Designing a minibinder against a YybH family protein

An arginine on a helix of the target, a YybH family protein from Noviherbaspirillum, places a positive charge beside a largely nonpolar patch formed by that helix and a neighbouring loop. A 74-residue minibinder meets this site mainly with its strands. All structures and binding effects described here are computed, not measured.

Target sequence: MFNKIILSSAFLALSGCASIEMSDAGVRQGMSAFQEAFNRQDSPSLAMVYAEDARLMPSNVPMLAGRAGIQSFWQARFNQGLSHIEKTPIEIQMLGLTAIEMSRYVVTVGERKVQGKDILVWRQGTDGKWRIVADIWNNDHPL

Starting binder sequence: MKVTVELKDEETVLEALLEAFENLDDDDEFIEVYIVDEKGDAFAALINLDEVDGSEEEIREIAAKFYEKALKNR

Modelled complex:
């Protein structure tokens, strides 16, 4: 007596087949679009990476809301010598239709490089594109 | 120079800009303008001092334009 029990590797495989992980590819595509537009100083294209209702939270100014004001803010910074960003993702946490990105950045302002870190919240829209809904950062050191 | 002003009416924006122009330092190249609505949300705008003559008439035109844009941003 023994008998078998093979119950079933197959049963377990069927039971486990519904595990679906959300890819971060759409967020990474948005991050690339951000960096490309930023590095061209293209404030209209950069603003399109933000949702229409997005909020921007720069240091030492009131919180900005809305894509048009965000475009104006970035254009002002480009006019003042902001020219390049390199972002290094630390973590991208996918939470359904929301994602949280933490990154380090190095930006070029005139001839200087300025380091810092940010948290961005992304949302997938009904068109399938991921856009920034909240963006807060601060530099590692005073300017 | 940075200027923060409430989104109330066009005259409120104008008064803030007139004061900013009166208080410019020789080193100032820009005026950053933040117009804040009743929810605490701001619209950002910029004046490049190289592009303006600083006359009251021009400042009034700028204030009207910024006020209108801030209203549309709400």
């Amino acid at each position: 007596m023994f008998n078998k029990i093979i119950l079933s590797s197959a049963f377990l495989a069927l039971s486990g087949c519904a595990s679906i992980e959300m890819s971060d590819a759409g967020v990474r595509q948005g991050m690339s679009a951000f960096q490309e537009a930023f590095n061209r100083q293209d404030s209209p294209s950069l603003a399109m990476v933000y949702a229409e209702d997005a909020r921007l939270m720069p240091s030492n100014v009131p919180m900005l809301a809305g894509r048009a004001g965000i475009q104006s803010f970035w254009q002002a910074r480009f006019n003042q010598g902001l020219s390049h960003i390199e972002k290094t993702p630390i973590e991208i946490q996918m939470l359904g239709l929301t994602a949280i990105e933490m990154s380090r950045y190095v930006v070029t302002v005139g001839e200087r490089k300025v380091q810092g870190k940010d948290i961005l919240v992304w949302r997938q829209g009904t068109d399938g594109k991921w856009r920034i809904v909240a963006d807060i950062w601060n530099n590692d050191h005073p300017l | 120079m940075k200027v923060t002003v409430e989104l109330k009416d066009e005259e409120t924006v104008l008064e803030a800009l007139l004061e900013a122009f009166e208080n410019l330092d020789d080193d100032d190249e820009f005026i950053e303008v933040y117009i804040v609505d009743e929810k605490g949300d701001a619209f950002a705008a910029l004046i490049n001092l190289d592009e303006v003559d600083g006359s009251e008439e021009e400042i009034r035109e700028i204030a009207a334009k910024f006020y209108e844009k801030a209203l549309k941003n709400r």

Each variant is built on the running best, initially the starting design, and compared with it. Substitutions always refer to the binder.

1. What does E32N do? Binder Glu32, on the second strand, forms a salt bridge with that arginine, target Arg77. The variant ranks lower, and the starting design stays. No reliable binding arrangement emerges. Asparagine is shorter and neutral, so losing the charge pair is a likely cause.

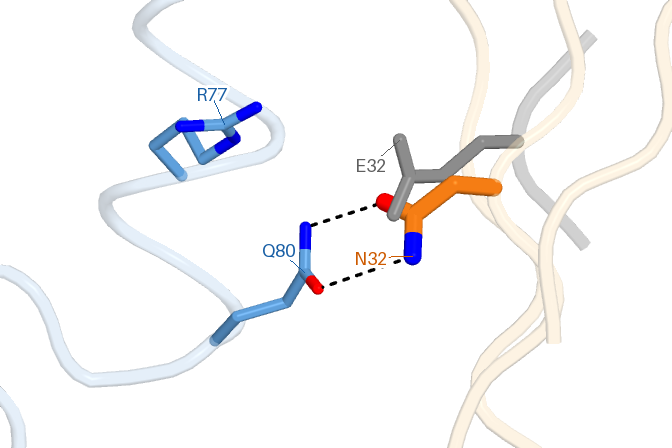
E32N beside target Arg77 and Gln80, with the old side chain gray, the new one orange and target residues blue. Dashes in these pictures mark polar contacts in a single prediction; some don't hold up in repeat predictions, and the text doesn't count them.

2. How does E32P fare at the same position? Proline replaces the glutamate paired with target Arg77. Predicted affinity decreases sharply, and the binder cannot be placed with confidence. Proline has neither a charge nor a backbone NH, so it probably costs the salt bridge and disturbs the strand too.

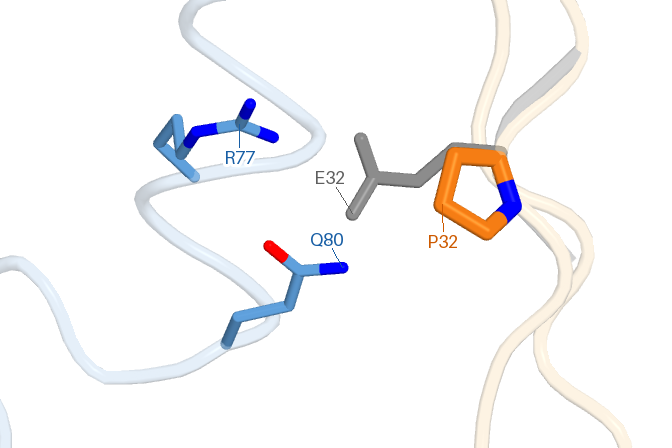
E32P, laid onto the earlier design's pose, near target Arg77 and Gln80.

3. What follows from A44W? Binder Ala44, on the third strand, rests against target Leu64 and Phe73. This variant ranks far lower, with no dependable model of the complex. Tryptophan suits nonpolar surroundings in general, but its broad double ring may not fit this space.

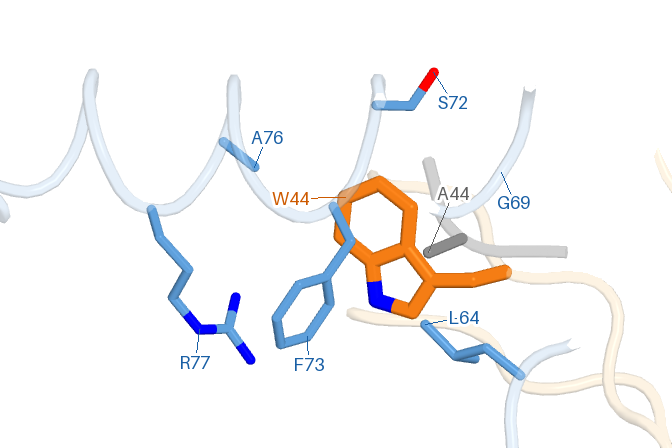
A44W among target Leu64, Gly69, Ser72, Phe73, Ala76 and Arg77.

4. And A44S? Serine adds just a hydroxyl to the alanine touching target Leu64 and Phe73. Predicted affinity decreases greatly, and the binding mode is uncertain. A hydroxyl so near the backbone would plausibly be buried against nonpolar groups without a hydrogen-bond partner.

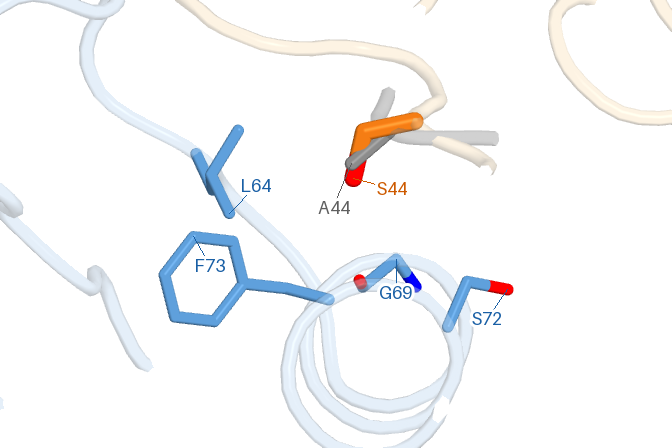
A44S, laid onto the earlier design's pose, with target Leu64, Gly69, Ser72 and Phe73.

5. What is the effect of A42Y? Binder Ala42, also on the third strand, touches target Pro62 and forms backbone-to-backbone hydrogen bonds with target Met63 and Ala65. The variant ranks much lower and finds no convincing placement. Such bonds need the chains close together, and a large ring may push them apart.

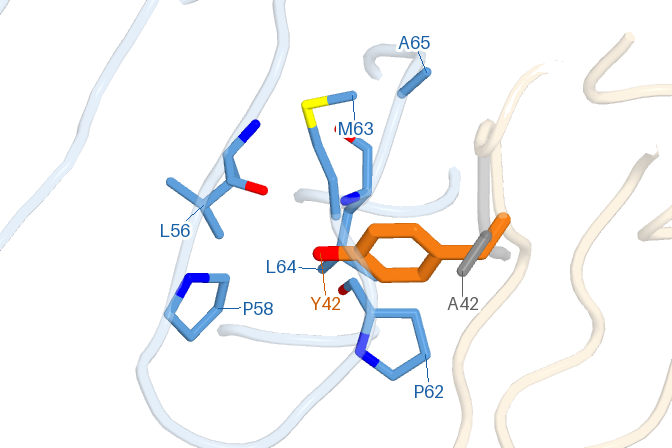
A42Y, laid onto the earlier design's pose, with target Leu56, Pro58, Pro62, Met63, Leu64 and Ala65.

6. What happens with E32A? The binder glutamate that pairs with target Arg77 is trimmed to a methyl side chain. Predicted affinity decreases steeply, leaving the arrangement unresolved. Alanine is gentler on a strand than proline, so this result points more directly to the missing acidic group.

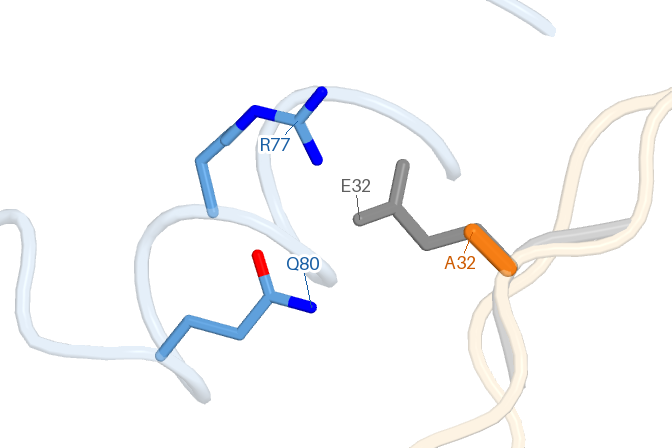
E32A, laid onto the earlier design's pose, near target Arg77 and Gln80.

7. How does A44Y compare? Tyrosine replaces the binder alanine against target Leu64 and Phe73. Predicted affinity increases, and this variant becomes the running best. Tyr44 keeps those contacts and reaches target Gly69, Ser72 and Ala76. Binder Ala42 gains contact with target Leu64, while binder Phe43 loses target Ala68. The small helix residues seem to leave room for a single flat ring, narrower than tryptophan's, and the hydroxyl sits much farther out than serine's, where water may reach it.

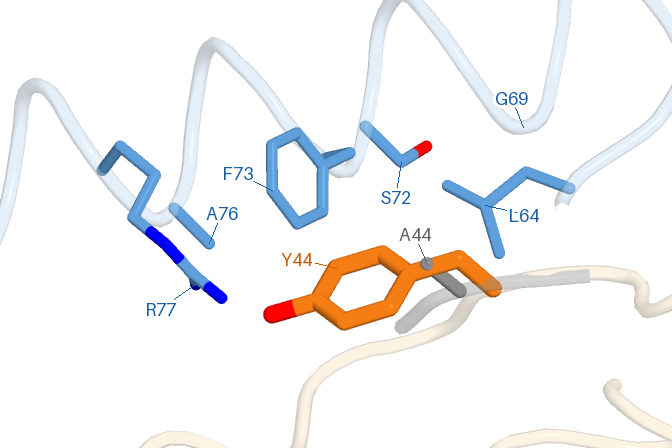
A44Y among target Leu64, Gly69, Ser72, Phe73, Ala76 and Arg77.

8. What comes of Y34Q? Binder Tyr34, on the second strand, lies against Val61, Pro62 and Leu64 of the target loop. The variant ranks far below the running best, and its placement is unreliable. Flexible, polar glutamine probably covers this nonpolar stretch less well than an aromatic ring.

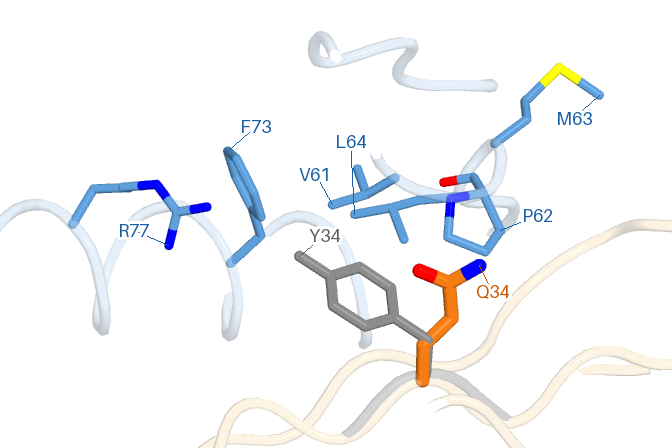
Y34Q, laid onto the earlier design's pose, with target Val61, Pro62, Met63, Leu64, Phe73 and Arg77.

9. What do A42R, Y44M and L46Q do together? Along the binder's third strand, Ala42 bonds to the target loop's backbone and touches Leu64, Tyr44 spans loop and helix, and Leu46 contacts target Ala76. Predicted affinity decreases greatly, with no trustworthy complex to inspect. Crowding by arginine, loss of the ring or glutamine's polarity could each contribute, but their effects cannot be separated.

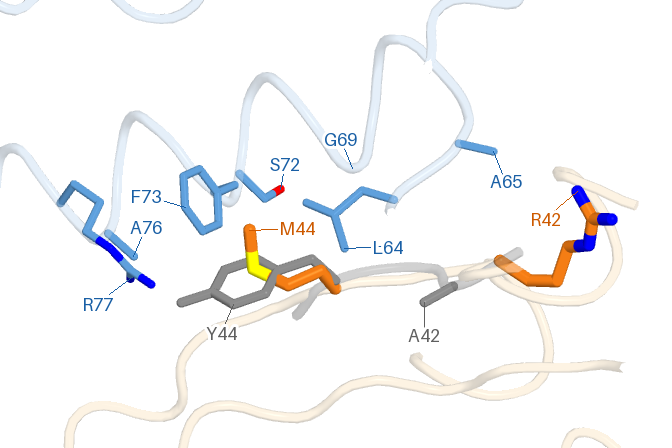
Y44M and A42R, laid onto the earlier design's pose, with target Leu64, Ala65, Gly69, Ser72, Phe73, Ala76 and Arg77.

10. Where does A42T rank? Binder Ala42 touches target Leu64 and bonds through its backbone to target Met63 and Ala65. The variant ranks far lower, and no clear binding mode appears. Threonine usually suits strands, but it branches right beside the backbone. Together with the tyrosine result, this suggests little room beyond a methyl group.

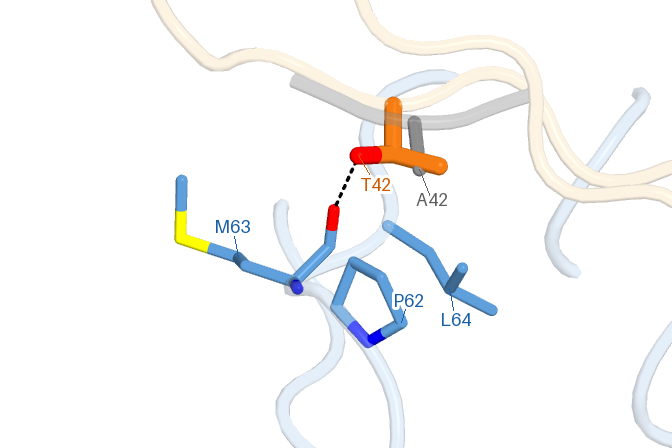
A42T beside target Pro62, Met63 and Leu64.

11. What results from combining K2Q, Y44A and I47T? Binder Lys2, on the first strand, touches target Val61, Tyr44 covers the patch around target Phe73, and Ile47 has no consistent target contact. Predicted affinity decreases, so the substitutions are dropped.

The binder shifts. Gln2 only grazes target Asn60 and Val61, and Ala44 only grazes target Gly69 and Ser72. Thr47 meets target Ala76 and hydrogen-bonds to target Gln80, the binder Ala45 backbone bonds to target Ser72, and binder Asn73 touches target Ala68. However, binder Asp41 loses its salt bridge to target Arg55, binder Leu46 leaves target Ala76, and binder Asn73 loses its bond to the target Ala65 backbone. Removing the ring is a plausible cause, given variant 7, though this combination does not isolate it.

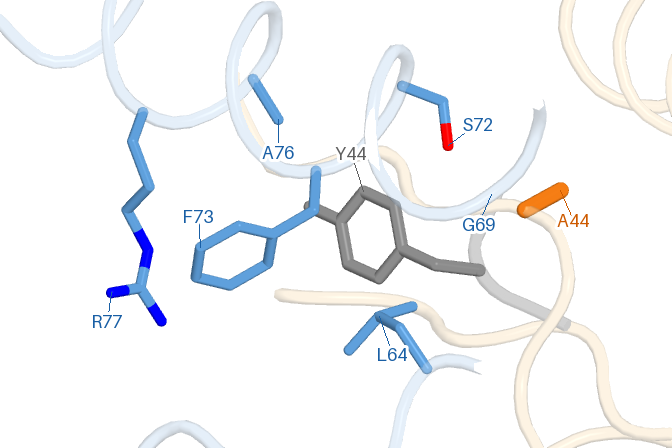
Y44A among target Leu64, Gly69, Ser72, Phe73, Ala76 and Arg77.

12. What does F30L change? Binder Phe30, on the second strand, rests on target Gln80. The variant ranks higher and takes over as the running best. Leu30 keeps that contact, while binder Tyr44 loses touch with target Ala76. The contacts do not explain the gain; perhaps a smaller nonpolar side chain settles more easily against the helix.

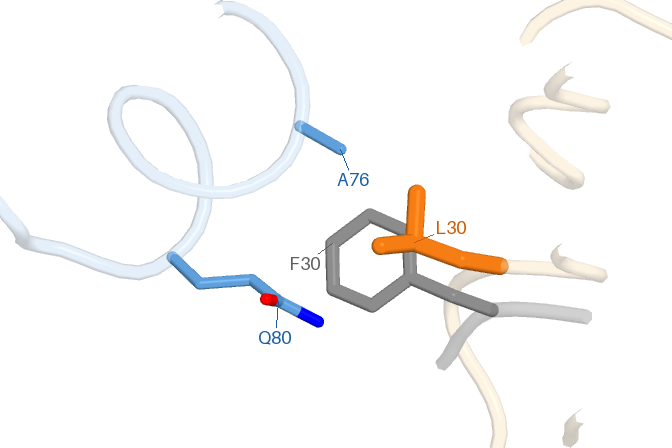
F30L near target Ala76 and Gln80.

13. How does E32D perform? Aspartate keeps the charge of the binder glutamate paired with target Arg77 but is one carbon shorter. Predicted affinity decreases, and Glu32 stays for now. The salt bridge survives. Binder Tyr34 gains a hydrogen bond to target Arg77, binder Ala42 touches target Pro62, and binder Lys2 trades contact with target Val61 for a bond to the target Asn60 backbone. These changes offer no clear explanation, although the shorter reach may strain the charge pair in this design.

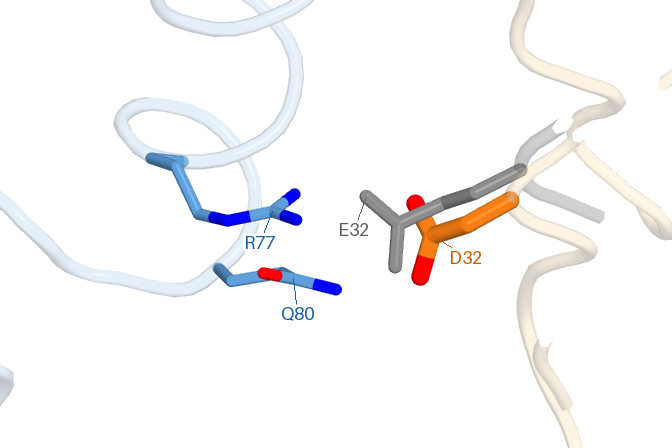
E32D near target Arg77 and Gln80.

14. What about F43W? Binder Phe43, on the third strand, just brushes target Gly69. The variant ranks much lower. Trp43 makes no lasting contact with the target, and so little is lost that contacts cannot account for the drop. The larger ring might disturb the binder's own packing.

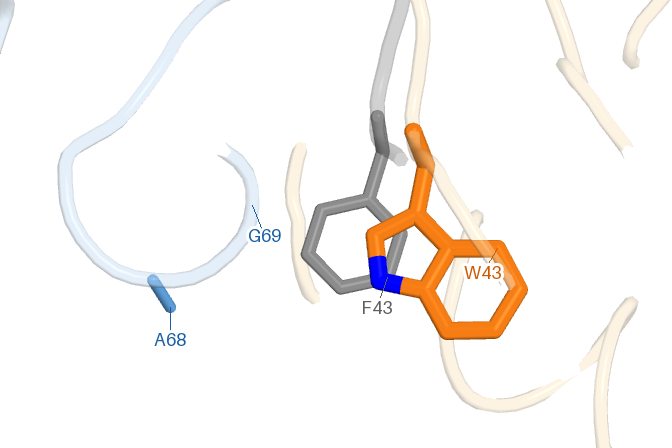
F43W near target Ala68 and Gly69.

15. How do E19D, E32D and L46A fare together? Binder Glu19, on the first helix, has no regular target contact, Glu32 pairs with target Arg77, and Leu46 touches target Ala76. Predicted affinity increases, and all three substitutions enter the running best. Asp19 remains out of contact, Asp32 holds the salt bridge, and Ala46 scarcely reaches Ala76. Since E32D alone ranks lower, its companions or the combination presumably matter. A smaller residue at 46 might let the shorter acid approach more easily, but no variant tests this separately.

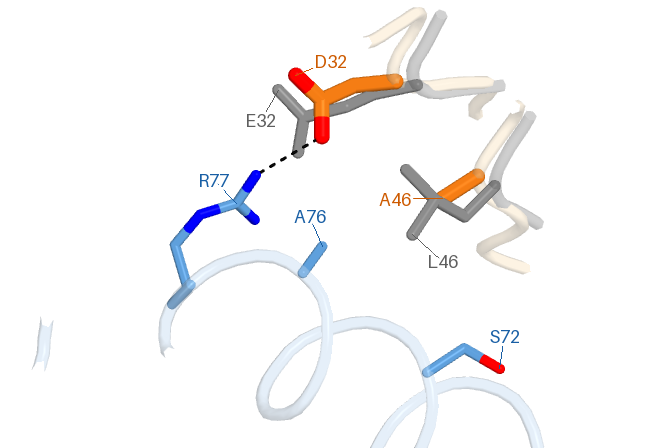
E32D and L46A with target Ser72, Ala76 and Arg77.

16. What does L30N bring? Polar asparagine replaces the binder leucine resting on target Gln80. This variant ranks far lower and is not kept. Asn30 hydrogen-bonds to Gln80, while binder Tyr44 loses contact with target Gly69. An exposed hydrogen bond competes with water and probably does not repay the nonpolar packing that leucine or phenylalanine supplies.

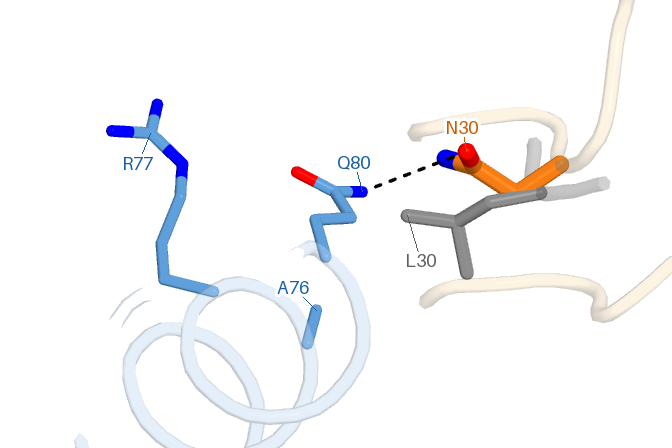
L30N near target Ala76, Arg77 and Gln80.

The overall best is variant 15, carrying E19D, F30L, E32D, A44Y and L46A. It ranks far higher than the starting design, and its interface is predicted with confidence.

Final binder sequence: MKVTVELKDEETVLEALLDAFENLDDDDELIDVYIVDEKGDAFYAAINLDEVDGSEEEIREIAAKFYEKALKNR

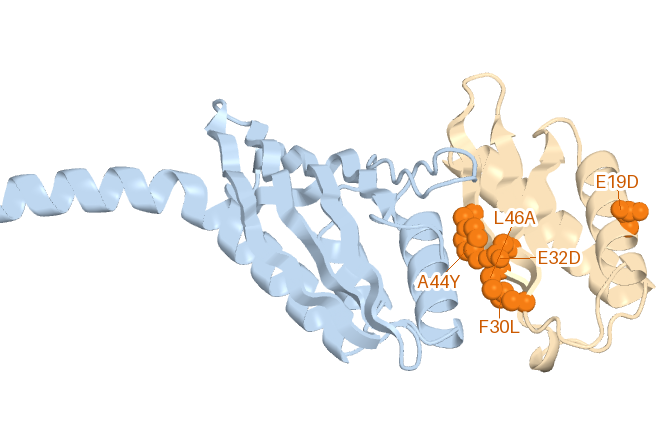
The whole final complex, with the target pale blue, the binder pale orange and side chains that differ from the start as orange spheres.

Against this target, the predictions favor tyrosine at binder position 44, covering target Leu64 and the helix around Phe73, and tyrosine at 34 over target Val61, Pro62 and Leu64. They favor alanine at 42, where the backbone pairs with target Met63 and Ala65, and leucine at 30 against target Gln80. Position 32 calls for an acid facing target Arg77, with aspartate favored only alongside E19D and L46A.

The final model also has binder Asp41 paired with target Arg55, binder Lys2 and Val36 against target Val61 and Pro62 respectively, and binder Asn73 bonded to the target Ala65 backbone, though none is tested alone. The predictions argue against neutral residues at 32, larger side chains at 42, tryptophan at 43 or 44, serine at 44, and polar amides in place of Leu30 or Tyr34.